Nanobody variants against an iron-sulfur cluster biosynthesis protein

The target is an iron-sulfur cluster biosynthesis family protein from Bacillaceae: MYIEWTERAADKIADKIQGQEGFLQLKYDTDGCGCVVSGVTALWLVNELDEGNERVETNGISLYVEKSKMIFLDEVMKIDFVPEANSFQLKSPNQILNPRMSYFNKI

The starting binder is a nanobody: QLQLVESGGGLVQAGGSLRLSCTASGSVDIMGWFRQGPGKEREFVAYIIWKNGNTYYADSVKGRFTISRDNAKNTLYLQMNSLKSEDTAVYYCAATESRTGRFFSVWGKGTRVTVSS

This is the structural model for those sequences.
């Protein structure tokens, strides 16, 4: 699995983190509906990682992904930032996985 | 244990230039500069991805500041041009721990930059 940060997204995520210590996750969150296949991706800043997180290769800030959730994601993805929406976007060559991806500080 | 040592701070007149340095004692994934002005929260300035050399900047410093590295000396630089009184701050070097990828887990003690009008 490889995830590319665009320049806009890489600038923006650093600005949101503001030097806080921790880990950055690409989270596949299923809590909203209780259905695994209906999950929503988000960026989470966390102080600790649970077991089953795997470090993913990127061109920038490292990301962690839960191994059990990788089946719902693509092998090559891109994170962009959409200034007009003040939100991130997760996409791959084949689809837009989340057109309005939020960042949460979970520390 | 990774250590970071900054240098190059000082007093400079508005419109002037200053170059900060930060030497790392070991392997880093990401290095960057942060600053904290009087009565302000710490803010992001710039960072560089050590492996590929890609650079990123806060909007407030784009076009005036340049981040760079010297791999042979394991040293990070910040060239600050067209300095303004708003740039007065303690400047901190920070790094991402290579082994774990934990963001900005290592910090220098800071170097003071004062911009006088």
């Amino acid at each position: 699995m490889y995830i590319e940060w665009t320049e806009r997204a890489a600038d923006k995520i650093a600005d949101k983190i503001q030097g806080q210590e921790g880990f950055l996750q690409l989270k596949y969150d299923t809590d909203g509906c209780g259905c695994v296949v209906s999950g929503v991706t988000a960026l989470w800043l966390v102080n600790e990682l649970d077991e089953g997180n795997e470090r993913v290769e990127t061109n920038g800030i490292s990301l962690y992904v839960e191994k059990s959730k990788m089946i719902f994601l693509d092998e090559v993805m891109k994170i962009d930032f959409v200034p007009e929406a003040n939100s991130f976007q997760l996409k791959s060559p084949n689809q837009i996985l989340n057109p309005r991806m939020s960042y949460f500080n979970k520390i | 244990q990774l250590q970071l040592v900054e240098s190059g701070g000082g007093l400079v007149q508005a419109g002037g230039s200053l170059r900060l340095s930060c030497t790392a004692s070991g392997s880093v994934d990401i290095m960057g500069w942060f600053r904290q002005g009087p009565g302000k929260e710490r803010e992001f300035v710039a960072y560089i991805i050590w492996k590929n050399g890609n650079t990123y900047y806060a909007d407030s410093v784009k076009g005036r500041f340049t981040i760079s590295r010297d791999n042979a000396k394991n040293t990070l630089y910040l060239q600050m041009n067209s300095l303004k009184s708003e740039d007065t701050a303690v400047y901190y070097c920070a790094a991402t721990e290579s082994r774990t990828g934990r963001f900005f887990s290592v910090w220098g003690k800071g170097t003071r930059v004062t911009v006088s009008s």

The site spans a target helix from Glu7 to Ile17, the following loop and strand through Leu24, and nearby surface around Leu45, Arg55 and Ile61. Residues are numbered sequentially along each chain, not by an antibody scheme. Every structure and outcome here is computed rather than measured.

Each variant makes one substitution in the best design so far and is compared with it. Only improvements carry forward.

What happens on changing binder phenylalanine 104 to arginine?

Result: The substitution is predicted to strongly destabilize the complex. Phe104 rests against target Gly19, whereas the variant cannot be placed reliably. A flexible, charged side chain may be a poor substitute for a flat ring against this loop.

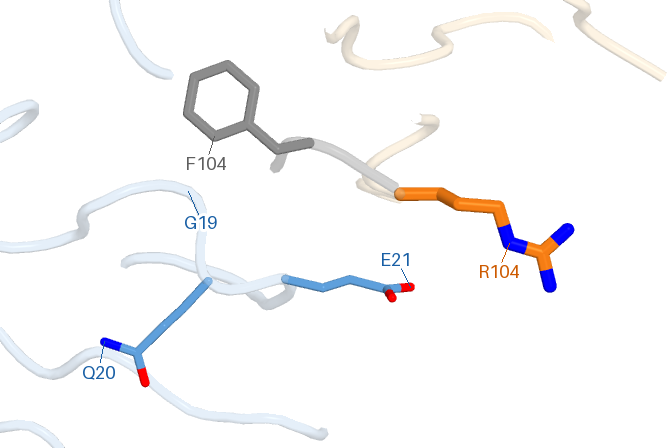
Phenylalanine 104 (gray) to arginine (orange), overlaid on the earlier pose, with target Gly19, Gln20 and Glu21 in blue. Throughout, dashed lines are the polar contacts of just the one model drawn; the text goes by what most predictions agree on, which may be fewer bonds.

How about tyrosine 56 to glycine?

Result: A less stable complex is predicted. Tyr56 lies across Glu7, Ala10 and Asp11 of the target helix. Glycine has no side chain to cover that surface, which may explain the loss, though the variant's pose is uncertain.

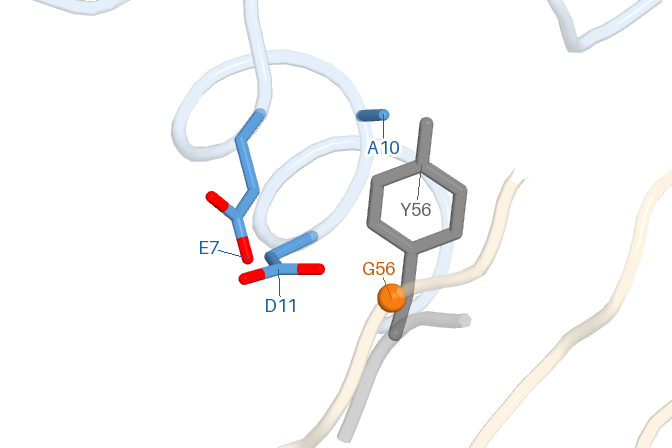
Tyrosine 56 to glycine, beside target Glu7, Ala10 and Asp11.

What does phenylalanine 103 to glycine do?

Result: Predicted stability falls sharply. Phe103 nestles among target Ile17, Gly22, Phe23, Leu24, Leu45 and Ile61, with a backbone hydrogen bond to Gly22. Glycine yields no dependable pose, probably because it leaves this largely hydrophobic pocket empty.

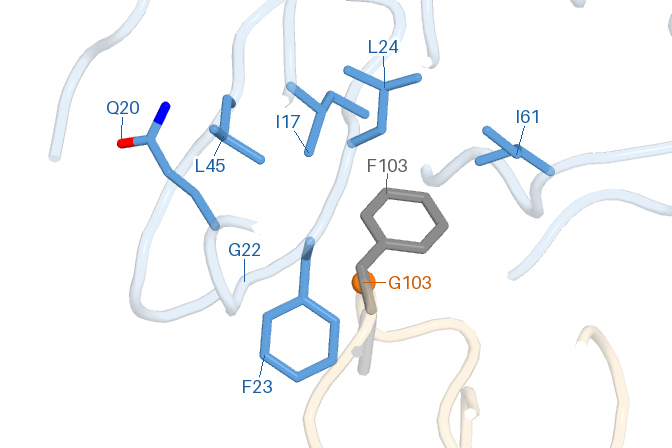
Phenylalanine 103 to glycine, overlaid on the earlier pose, among target Ile17, Leu24, Leu45 and Ile61.

How does aspartate 29 to isoleucine fare?

Result: Predicted stability is about the same. Asp29 forms a salt bridge with target Arg55, which isoleucine only grazes. Hydrogen bonds from binder Asn52 to target Asn59 and binder Thr100 to target Tyr64 also disappear, suggesting that these polar links are dispensable here.

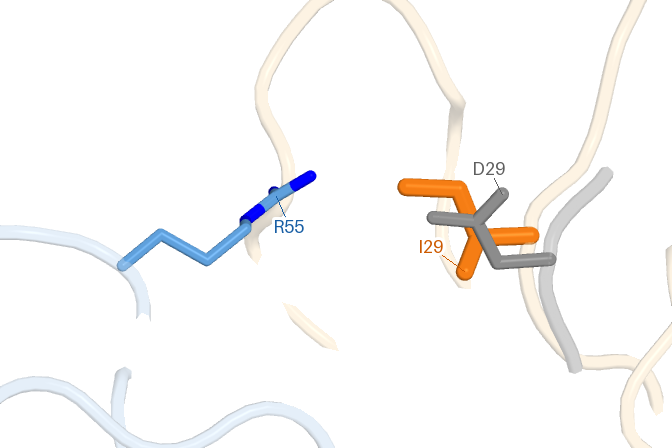
Aspartate 29 to isoleucine, near target Arg55.

What about tyrosine 56 to methionine?

Result: This is predicted to destabilize the complex. Tyrosine's packing against target Glu7, Ala10 and Asp11 gives way to an uncertain pose. Since glycine also falls short, the helix seems to prefer a broad ring.

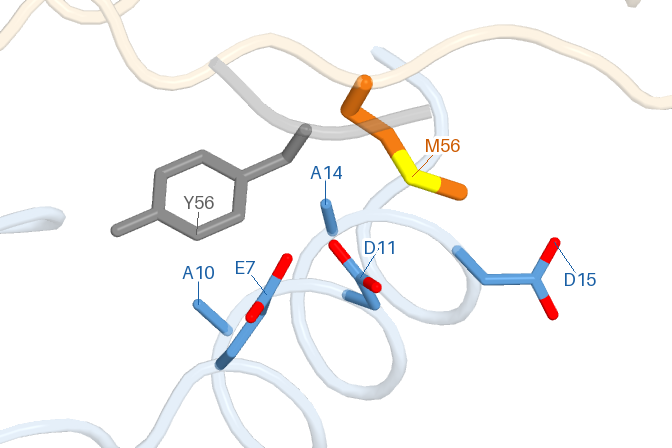
Tyrosine 56 to methionine, along target Glu7, Ala10, Asp11 and Ala14.

What follows from phenylalanine 104 to tryptophan?

Result: Tryptophan is predicted to stabilize the complex and carries forward. Both rings lie against target Gly19, and binder Arg99 gains a backbone hydrogen bond to target Arg55. Glycine leaves the target's backbone accessible, and the wider ring may cover it better.

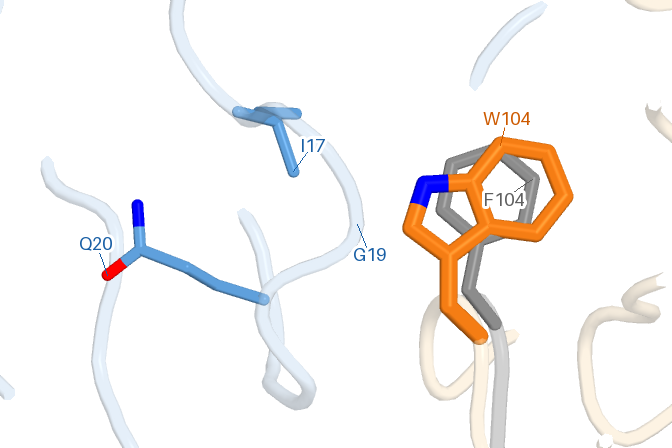
Phenylalanine 104 to tryptophan, beside target Ile17, Gly19 and Gln20.

How does aspartate 29 to tyrosine compare?

Result: The modelled complex is about as stable as before. Tyrosine exchanges the salt bridge with target Arg55 for hydrogen bonds to target Ser62 and the Gly60 backbone, while binder Lys51 loses its salt bridge to target Glu57. Gains and losses may cancel.

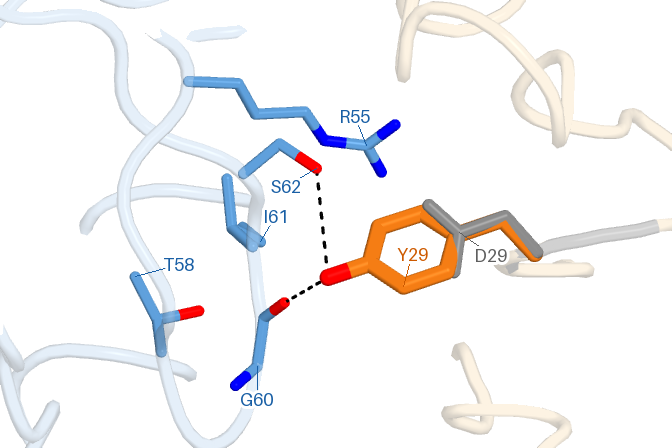
Aspartate 29 to tyrosine, with target Arg55, Gly60 and Ser62.

And serine 105 to asparagine?

Result: The prediction is essentially unchanged. Either small polar side chain sits against target Glu21, so asparagine appears to add nothing.

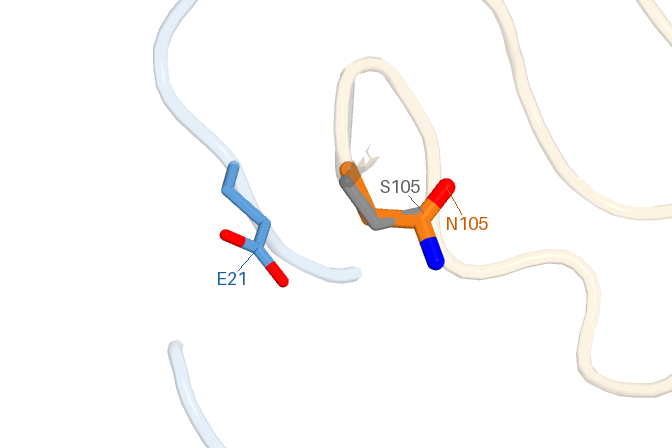
Serine 105 to asparagine, next to target Glu21.

What is the effect of arginine 102 to lysine?

Result: Lysine is predicted to destabilize the complex. It preserves the packing against target Glu21, Gly22 and Phe23 and the Glu21 salt bridge, but loses the hydrogen bonds to target Asn47. Binder Arg99 also loses its bond to target Arg55. Beyond charge, arginine's branched hydrogen-bonding tip seems to matter.

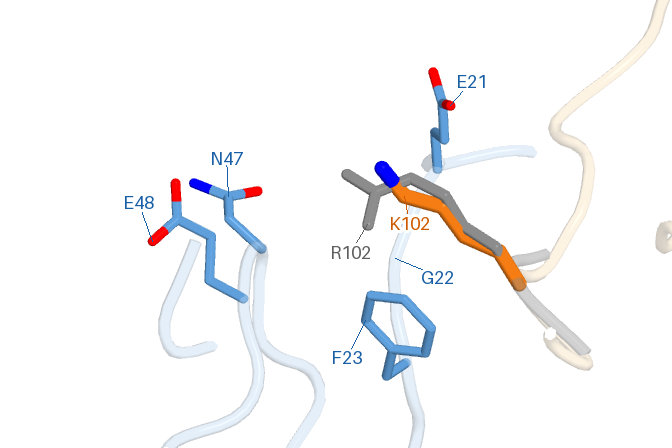
Arginine 102 to lysine, with target Glu21, Phe23 and Asn47.

How about glycine 101 to tryptophan?

Result: Severe destabilization is predicted. Gly101 only skims target Gly22, Arg55 and Ser62, and no reliable arrangement emerges with tryptophan. The ring may not fit, or the binder loop may need glycine's flexibility.

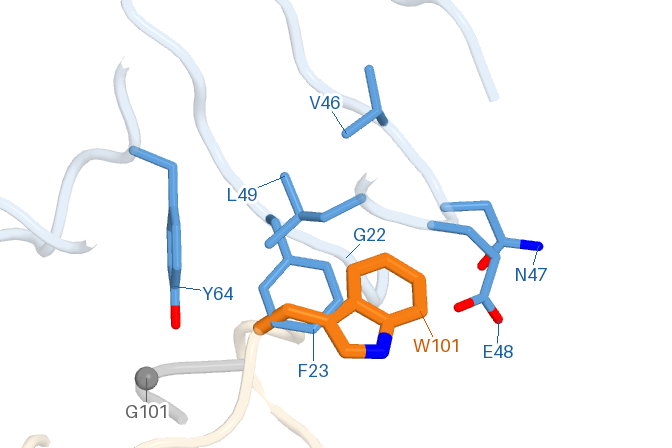
Glycine 101 to tryptophan, overlaid on the earlier pose, near target Gly22, Phe23, Asn47 and Tyr64.

What does threonine 100 to leucine do?

Result: Predicted stability holds level. Both residues bond to target Tyr64 through their backbone, which may explain the tolerance. Binder Asn54 gains a hydrogen bond to the target Asn59 backbone, while binder Lys51 loses its salt bridge to target Glu57.

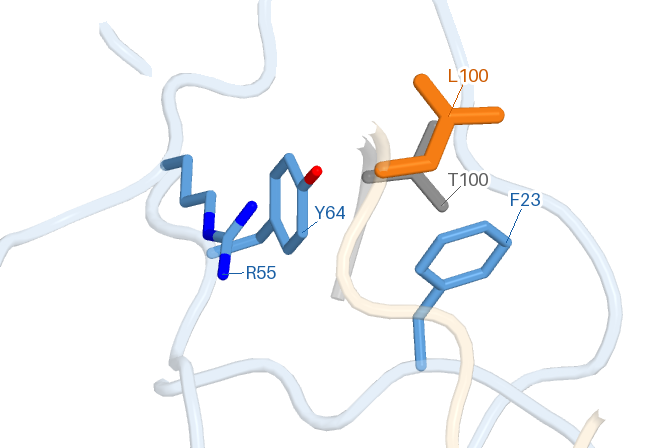
Threonine 100 to leucine, beside target Phe23, Arg55 and Tyr64.

What happens with isoleucine 30 to glutamate?

Result: The substitution is predicted to stabilize the complex and is kept. Ile30 presses against target Ile61, whereas glutamate only brushes Gly60, Ile61 and Ser62. Binder Phe44, Asn54 and Phe103 gain contacts with target Asp15, Asn59 and Ser62, respectively, but binder residues 98 to 100 lose backbone hydrogen bonds. These mixed changes do not clearly explain the gain.

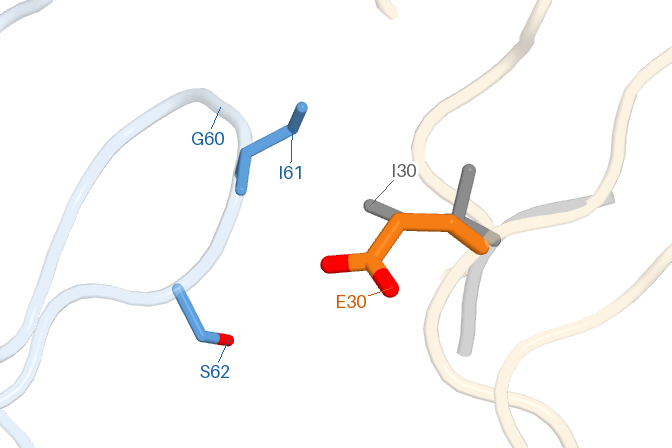
Isoleucine 30 to glutamate, near target Gly60, Ile61 and Ser62.

How does tyrosine 47 to aspartate fare?

Result: The predicted complex is far less stable. Tyr47 touches target Ala10, Ala14 and Ile61 and hydrogen-bonds to the Ala10 backbone. Aspartate makes no lasting contact, and binder Tyr56 loses touch with target Glu7. A short, charged group probably suits this nonpolar patch poorly.

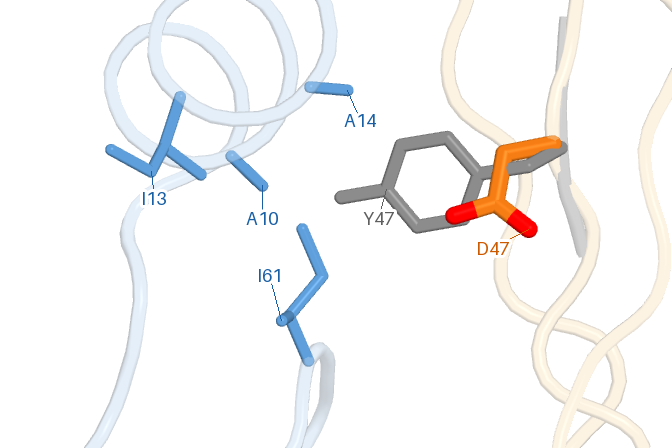
Tyrosine 47 to aspartate, with target Ala10, Ala14 and Ile61.

What about phenylalanine 103 to leucine?

Result: Leucine is predicted to stabilize the complex greatly and joins the best design so far. It keeps the backbone bond to target Gly22 and contact with Ile61, but gives up packing against Gly22, Phe23, Leu24 and Ser62. Target Ile61 also gains contact with binder Glu30 and loses it with binder Tyr47. The contacts alone do not explain this gain; a smaller hydrophobic group may simply fit more comfortably.

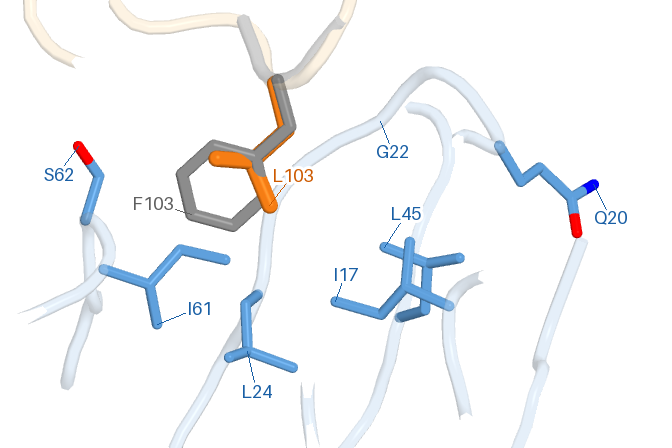
Phenylalanine 103 to leucine, among target Gly22, Leu24, Ile61 and Ser62.

What comes of tyrosine 47 to phenylalanine?

Result: Removing the hydroxyl is predicted to destabilize the complex. The ring still meets target Ala14 and picks up Ile61, but both packing and hydrogen bonding to Ala10 vanish. The hydroxyl likely anchors the ring to the helix.

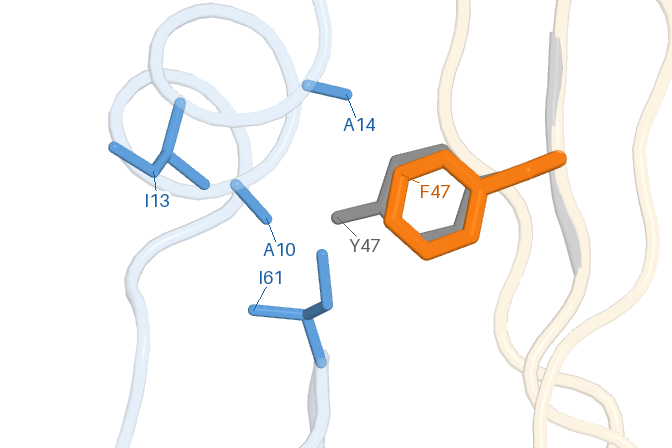
Tyrosine 47 to phenylalanine, beside target Ala10, Ala14 and Ile61.

And tyrosine 47 to asparagine?

Result: Predicted stability drops steeply. Asparagine loses target Ala10 and scarcely reaches Ala14, so polarity alone seems insufficient. Binder Leu103 gains packing against target Gly22, but binder Glu30 loses its contact with target Ile61 and its hydrogen bonds to Ser62.

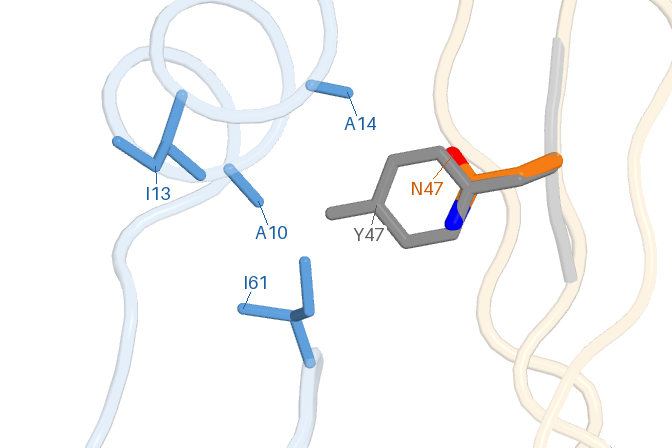
Tyrosine 47 to asparagine, near target Ala10, Ile13 and Ala14.

How does tyrosine 47 to threonine compare?

Result: Threonine is predicted to destabilize the complex. Apparently too short to bond to target Ala10, it only grazes Ala14 and Ile61. Binder Tyr56 loses target Glu7, though new packing of binder Phe44 against target Gln18 and binder Ile49 against target Ile61 may soften the loss.

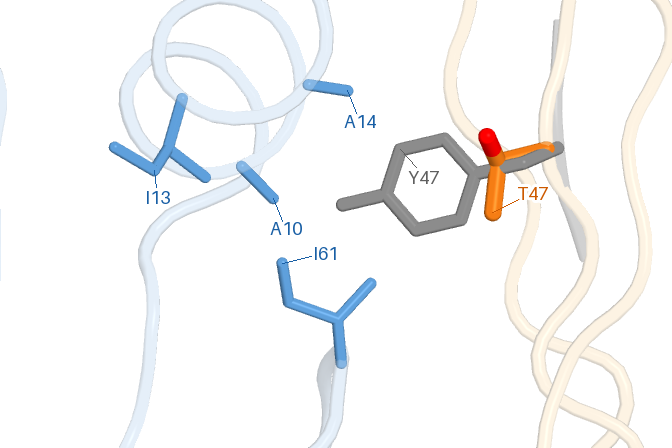
Tyrosine 47 to threonine, with target Ala10, Ala14 and Ile61.

What does leucine 103 to isoleucine do?

Result: The swap is predicted to be neutral, so leucine stays. Isoleucine retains the bond to target Gly22 and contact with Ile61, adding packing against Ile17, Gly22 and Leu45. Binder Trp104 also reaches target Ile61. Extra contacts need not mean greater predicted stability.

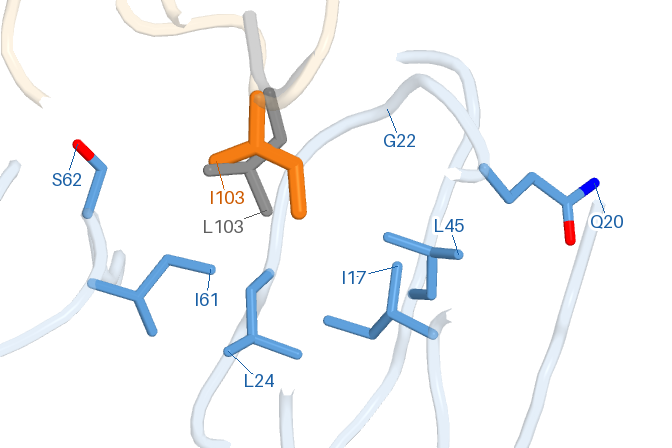
Leucine 103 to isoleucine, among target Ile17, Gly22, Leu45 and Ile61.

The best design overall combines phenylalanine 104 to tryptophan, isoleucine 30 to glutamate and phenylalanine 103 to leucine. Its interface is modelled with confidence, and its complex is predicted to be far more stable than the starting one.

Its sequence is: QLQLVESGGGLVQAGGSLRLSCTASGSVDEMGWFRQGPGKEREFVAYIIWKNGNTYYADSVKGRFTISRDNAKNTLYLQMNSLKSEDTAVYYCAATESRTGRLWSVWGKGTRVTVSS

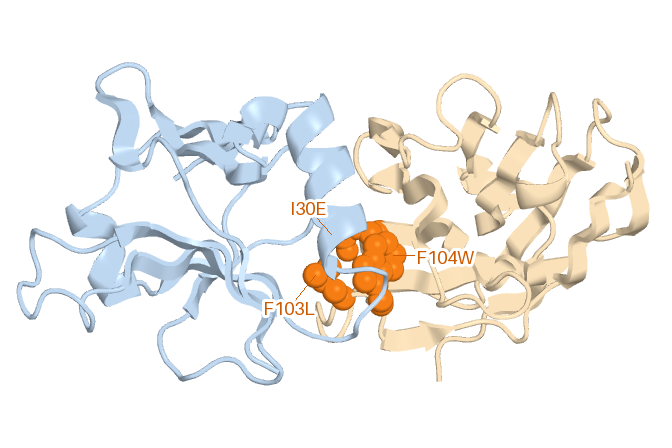
The whole final complex, with the target pale blue, the binder pale orange and the side chains that differ from the start as orange spheres.

Against this target's helix, the predictions favor tyrosines at binder positions 47 and 56, with the hydroxyl of Tyr47 reaching the target Ala10 backbone. Along the following loop, they favor tryptophan at binder position 104 over target Gly19, and arginine at 102 to engage both target Glu21 and Asn47. Binder position 103 does best with a medium-sized hydrophobic side chain, leucine or isoleucine, beside target Ile61. Glutamate is preferred to isoleucine at binder position 30, where it hydrogen-bonds to target Ser62 in the final model.

Binder positions 29, 100 and 105 tolerate the substitutions tried. The predictions argue against replacing either tyrosine, emptying the pocket at 103, or using tryptophan at 101, lysine at 102 or arginine at 104.